# Designing an antibody Fv against RNA pseudouridine synthase

The target is RNA pseudouridine synthase from an unclassified Pseudonocardia.

Target sequence: MGDVATDSDLAEGEVPTLWDRMHAAGLSAERIAVHAEANAIALDGELVRDLDRPAPPVTRWHFVGR

Starting heavy and light chains, each numbered sequentially: VH: DVHLQESGPGLVKPSQSLSLTCYVTGYSITYNEDDTWIRQFPGNKLEWMGYISRNGITSYNPSLKNRISITRDTSKNQFFLKLNSVTAEDTASYYCAALFVEEDSLQYYWGQGTTLTVSS VL: QIVLTQSPAIMSASPGEKVTLTCSASSTGKDPSVYWYQQKPGSSPKLWIYSTSKLASGVPARFSGSGSGTSYSLTISSLEAEDGASYFCHQDSDHPQTFGGGTKLEIK

All structures and binding effects here come from computation, not experiment.

## Heavy L to W at position 106

How does this substitution rate against the starting design, our first baseline? It is predicted to harm binding. Heavy L106 lies against target G26 and hydrogen bonds, backbone to backbone, with target A25. The larger W may crowd this close approach, but the candidate has no reliable modelled pose to confirm that.

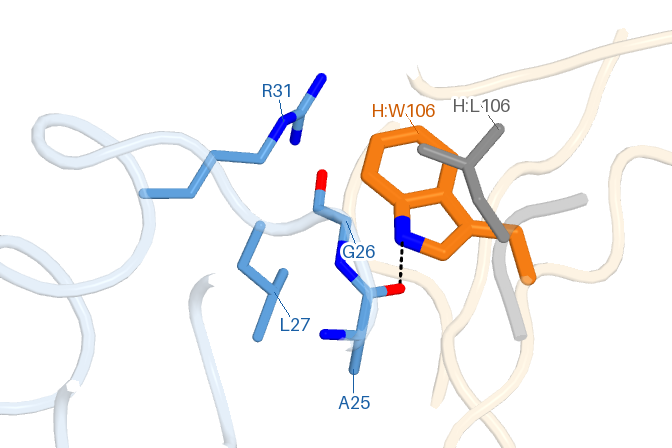
Heavy L to W at position 106, with the old side chain gray, the new one orange, and target A25, G26, L27 and R31 blue. Here and below, any dashes link polar atoms that lie close in one sampled model; some don't hold up in repeat predictions, and the text doesn't count them.

## Heavy D to T at position 34 and L to P at 99; light D to S at 92

Might this candidate bind more poorly? Yes, far poorer binding is expected. In the baseline, heavy D34 and light D92 form salt bridges with target R31, while heavy L99 rests against it. The candidate cannot be placed reliably, plausibly because that arginine loses both charge partners and packing.

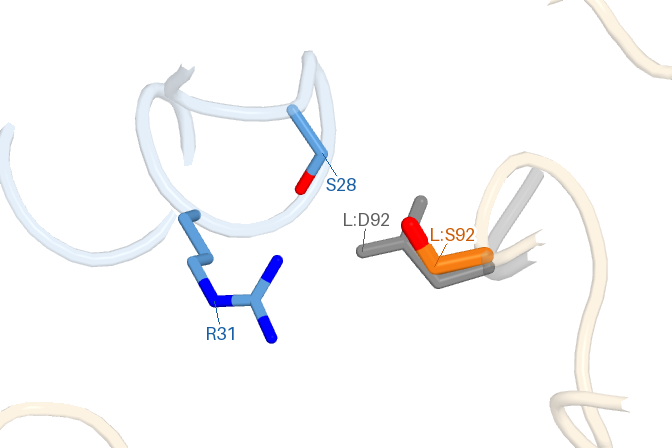
Light D to S at position 92, overlaid on the baseline pose beside target S28 and R31.

## Heavy V to A at position 101 and L to N at 106

What does this pair do to affinity? It sharply lowers predicted affinity. Heavy V101 normally meets target L27 and W61, and heavy L106 covers target G26. Shrinking one and making the other polar probably weakens nonpolar packing, though the new pose is uncertain.

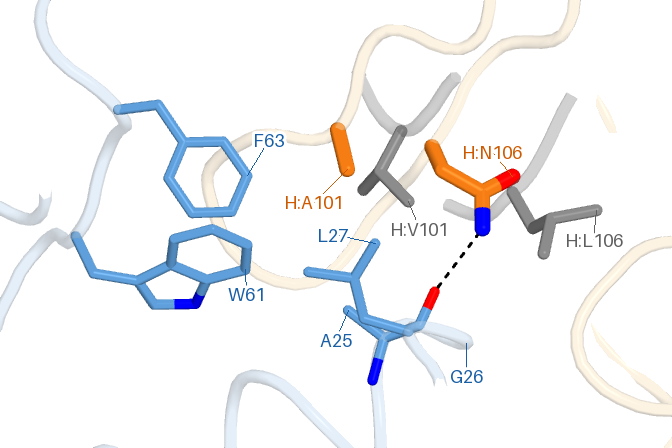
Heavy V to A at position 101 and L to N at 106, near target G26, L27 and W61.

## Heavy D to N at position 34

Does this substitution help the antibody stick? No, modelled binding worsens, and no dependable pose emerges. N is about the size of D but cannot form its salt bridge with target R31, suggesting that the charge itself matters.

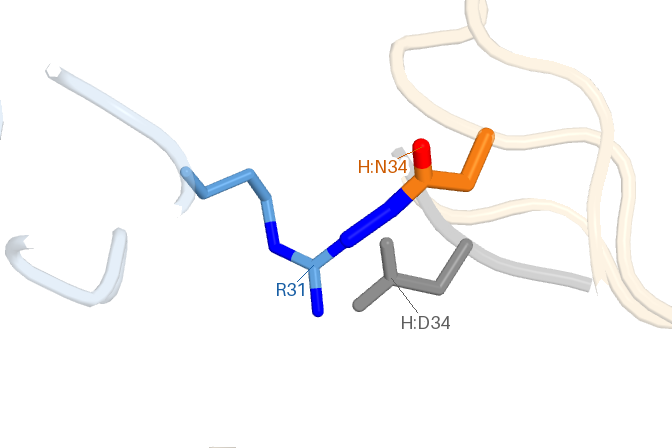
Heavy D to N at position 34, beside target R31.

## Heavy D to E at position 104

Should this count as a gain of binding? Yes, a large gain is predicted. Like D, heavy E104 forms a salt bridge with target R21 and both packs against and hydrogen bonds to target W61. These unchanged contacts do not explain the gain, though the longer side chain may reach its partners more comfortably. This candidate becomes the baseline.

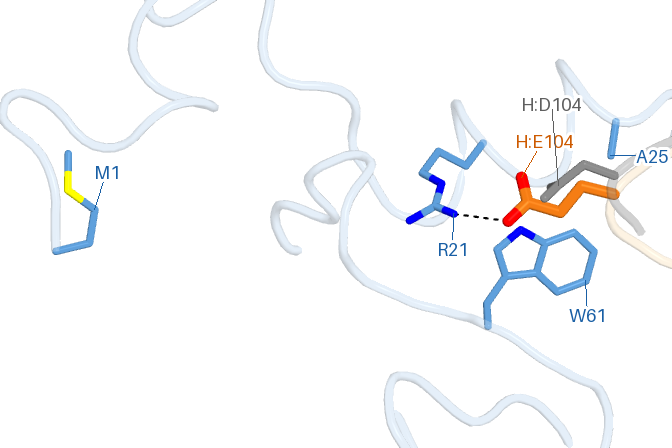
Heavy D to E at position 104, near target R21 and W61.

## Heavy S to I at position 53, N to A at 55 and I to V at 57

What is the predicted effect on binding? Negligible. Heavy I53 gains packing against target V34 and H35, heavy A55 trades target V34 for a backbone hydrogen bond to target R66, and heavy V57 grazes target A38. As the pose shifts, heavy E33 leaves target L27 and R31 for F63. Gains and losses may cancel, and the baseline stays.

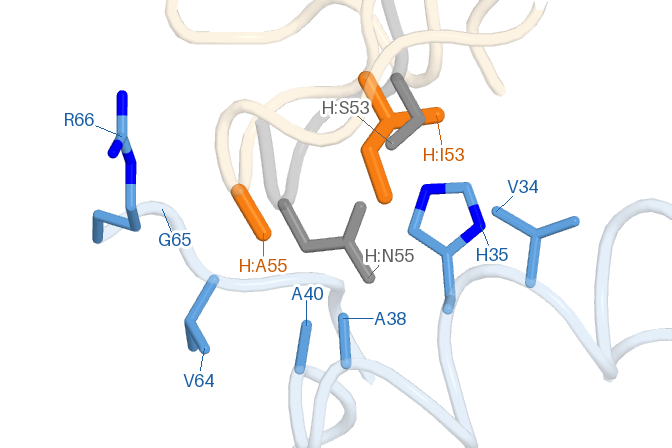
Heavy S to I at position 53 and N to A at 55, near target V34, H35 and R66, with the old binder overlaid on the new pose.

## Light H to P at position 95 and Q to E at 97

How does this pair rate? Harmful, by prediction. Light position 95 has no lasting target contact before or after, while light E97 adds a salt bridge with target R31. That looks favorable, so the contacts leave the decline unexplained.

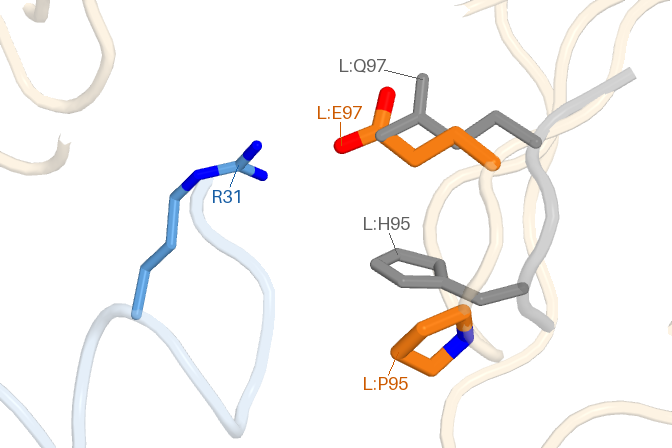
Light H to P at position 95 and Q to E at 97, with target R31.

## Heavy T to S at position 30, Y to F at 31 and D to Q at 34

Is weaker binding expected here? Yes, much weaker in the model, with no trustworthy pose. In the baseline, heavy T30 brushes target R66 and heavy Y31 rests on it. Losing the heavy D34 salt bridge to target R31 probably contributes, but its share cannot be separated.

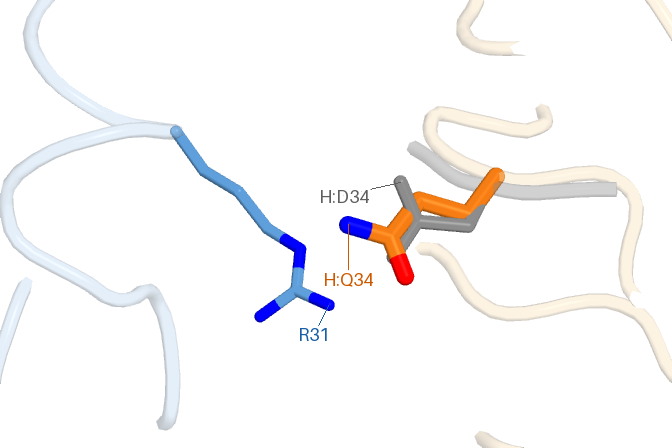
Heavy D to Q at position 34, overlaid on the baseline pose beside target R31.

## Heavy L to V at position 106; light S to P at 51 and D to S at 92

What happens to affinity? It is computed to fall. Heavy V106 touches target G26 and L27 but loses the backbone bond to target A25. Light P51 sits more firmly on target G26, while light S92 gives up the salt bridge to target R31. The added packing apparently cannot repay the lost polar contacts.

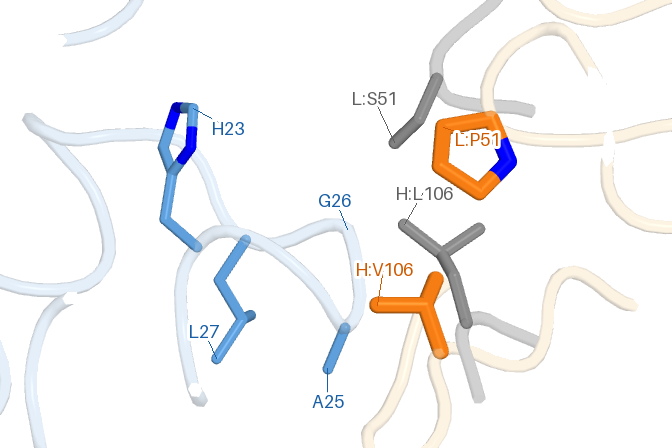
Heavy L to V at position 106 and light S to P at 51, near target A25, G26 and L27.

## Light H to P at position 95

Does this substitution alone tighten binding? No, predicted binding stays roughly level. Neither residue holds a steady target contact. The earlier decline therefore seems to involve light E97, alone or together with this proline. The baseline is unchanged.

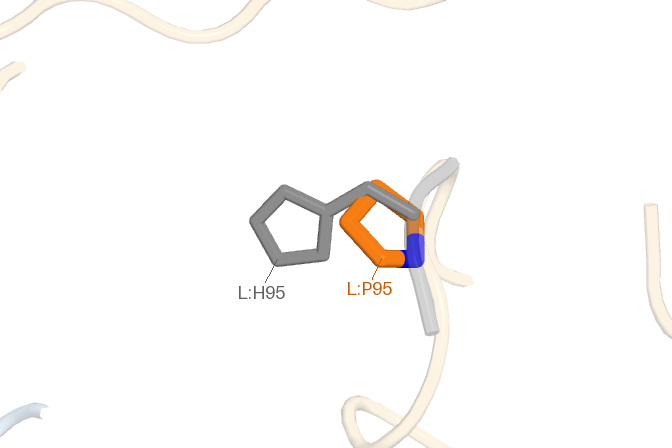
Light H to P at position 95, with no target residue near enough to draw.

## Heavy Y to T at position 31, L to G at 99 and L to Y at 106

Is this a gain-of-binding candidate? No, it is predicted to lose binding. Heavy T31 only skims target R66, and heavy G99 loses the packing against target R31. Heavy Y106 keeps the contacts with target A25 and G26, so a ring can fit here. The pose also shifts, parting light D31 from target H23. No single substitution can take the blame.

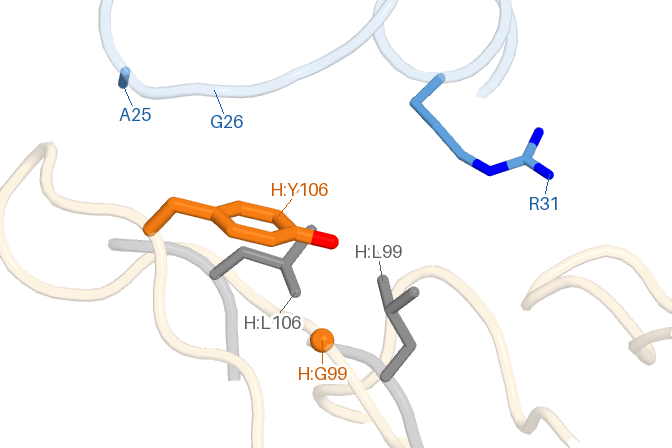
Heavy L to G at position 99 and L to Y at 106, near target A25, G26 and R31.

## Heavy S to I at position 53 and N to A at 55; light P to D at 32

Which word describes the predicted consequence? Improvement. Heavy I53 again finds target V34 and H35, while heavy A55 leaves V34 to brush target A38, A40 and V64 through R66. In the shifted pose, heavy E33 and R54 engage target F63.

The earlier, neutral candidate with heavy I53 and A55 rearranges similarly, so the difference presumably lies in adding light D32 or keeping heavy I57. Light position 32 has no steady target contact either way, leaving the mechanism unclear. All three substitutions enter the baseline.

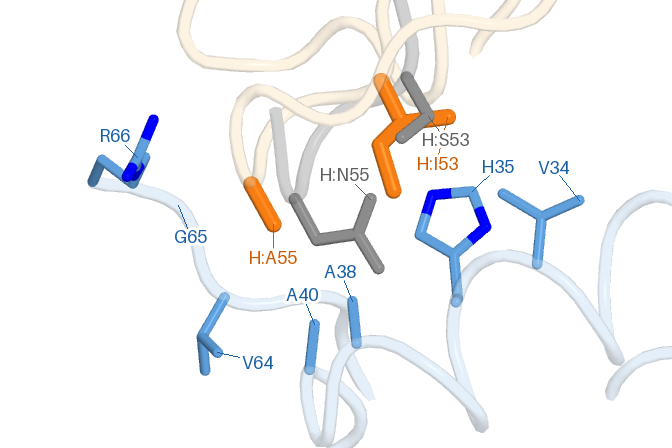
Heavy S to I at position 53 and N to A at 55, near target V34, H35, A40 and V64, with the old binder overlaid on the new pose.

## Heavy A to L at position 55

How does this larger side chain rate? Neutral, by prediction. Heavy L55 replaces glancing contacts with packing against target G65 and a backbone hydrogen bond to target R66. Heavy E33 loses its backbone bond to target H35, perhaps offsetting that gain. The baseline keeps A.

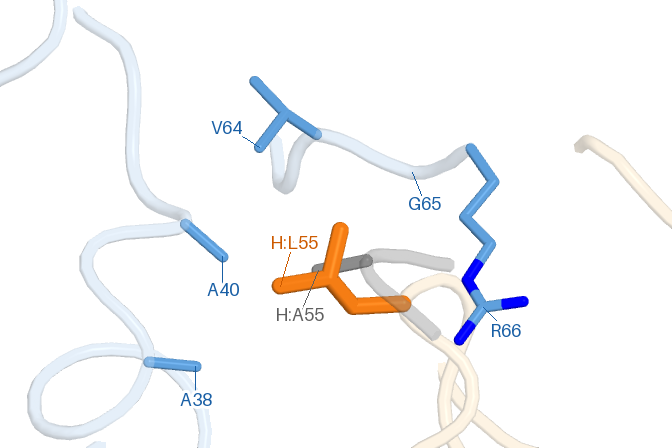
Heavy A to L at position 55, near target V64, G65 and R66.

## Heavy I to L at position 53; light Y to W at 35

Might this pair weaken binding? Yes, a large loss is expected. Heavy L53 still meets target V34 and H35, while light W35 grazes target G26 but no longer R31. Backbone bonds from heavy E33 to target H35 and heavy L106 to target A25 disappear, suggesting that the new shapes disturb the surrounding fit.

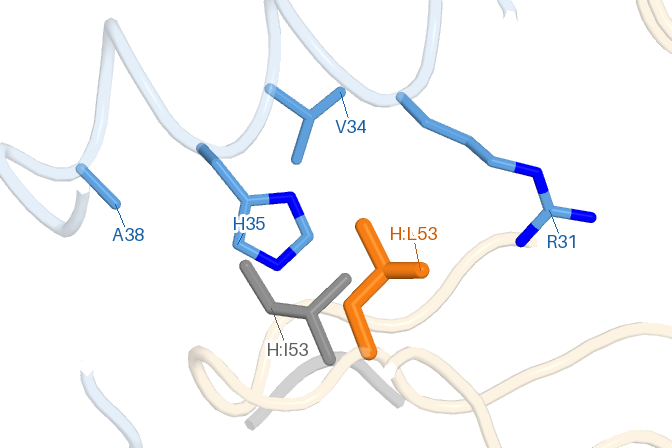
Heavy I to L at position 53, near target R31, V34 and H35.

## Heavy A to V at position 55; light Q to E at 97

What do these substitutions do to affinity? They raise it in the model. Heavy V55 turns faint contact into packing against target A40 and V64, and light E97 forms a salt bridge with target R31, which Q only brushes. Neither is tested alone, and light E97 also appears in an earlier losing candidate, so its value may depend on context. Both join the baseline.

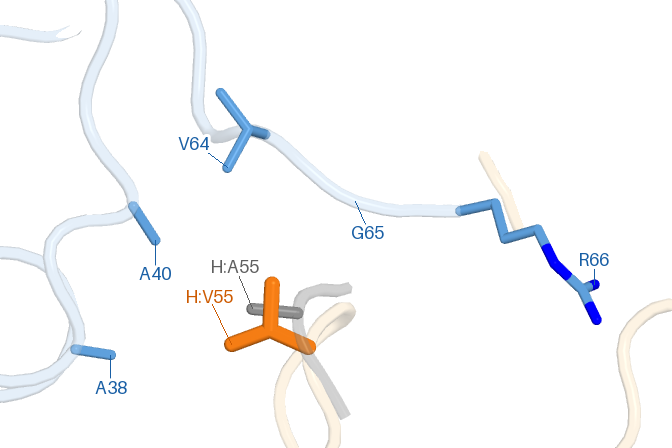
Heavy A to V at position 55, near target A40 and V64.

## Heavy I to L at position 53; light S to H at 33

Does this candidate hold the target better? No, predicted binding is worse. Heavy L53 retains target V34 and H35. Light H33 keeps target S28, adds L27 and hydrogen bonds to the target G26 backbone. However, heavy E33 again loses its backbone bond to target H35, heavy Y51 leaves target R31, and heavy V55 leaves target V64, which may outweigh the additions.

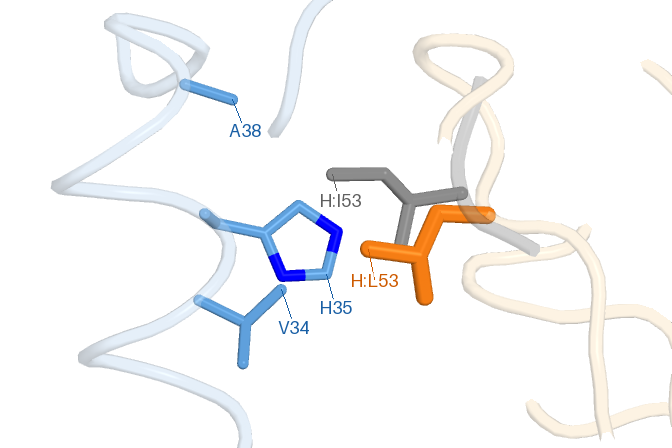
Heavy I to L at position 53, near target V34, H35 and A38.

## Light S to H at position 33

Should this substitution alone count as a gain? No, it is predicted to be neutral, despite the same new contacts with target G26 and L27. This points to heavy L53 in the preceding decline, perhaps because the branching of I better supports its neighbors. The baseline keeps light S33.

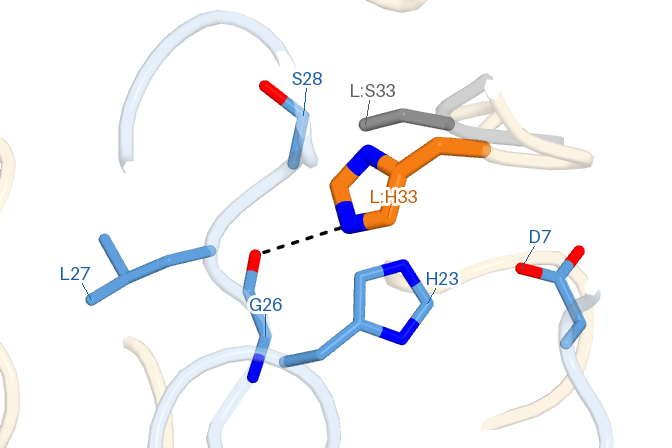
Light S to H at position 33, near target G26, L27 and S28.

## The resulting design

The best design carries heavy S to I at position 53, N to V at 55 and D to E at 104, with light P to D at 32 and Q to E at 97. It is predicted to bind far better than the start, through a confidently modelled interface.

Final sequences: VH: DVHLQESGPGLVKPSQSLSLTCYVTGYSITYNEDDTWIRQFPGNKLEWMGYIIRVGITSYNPSLKNRISITRDTSKNQFFLKLNSVTAEDTASYYCAALFVEEESLQYYWGQGTTLTVSS VL: QIVLTQSPAIMSASPGEKVTLTCSASSTGKDDSVYWYQQKPGSSPKLWIYSTSKLASGVPARFSGSGSGTSYSLTISSLEAEDGASYFCHQDSDHPETFGGGTKLEIK

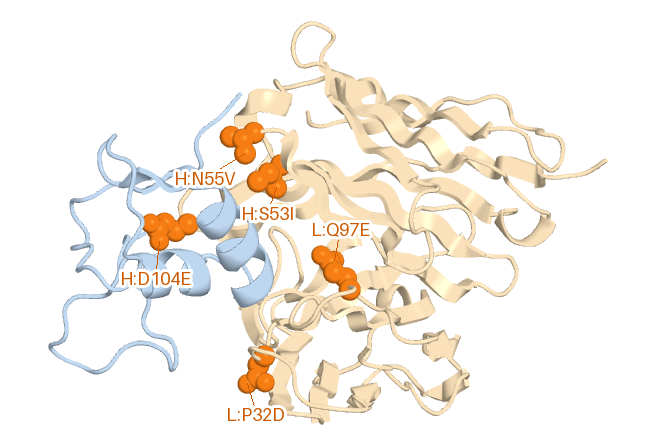
The final complex, with the target pale blue, the binder pale orange and side chains that differ from the start as orange spheres.

## What does this target want from a binder?

The predictions favor acidic side chains around target R31: heavy D34, light D92 and, in the final setting, light E97, with heavy L99 packing alongside. They favor E over D at heavy position 104, facing target R21, which is the clearest single gain.

They also favor closely fitted nonpolar residues: heavy V101 against target L27 and W61, heavy L106 along target A25 and G26, heavy I53 against target V34 and H35, and heavy V55 against target A40 and V64.

They argue against neutralizing heavy D34, placing W at heavy 106 or using L at heavy 53. On evidence from combined substitutions only, they also discourage shrinking heavy L99 or V101 and removing the charge of light D92. An added contact is no guarantee of a predicted gain, especially when an existing backbone hydrogen bond is lost.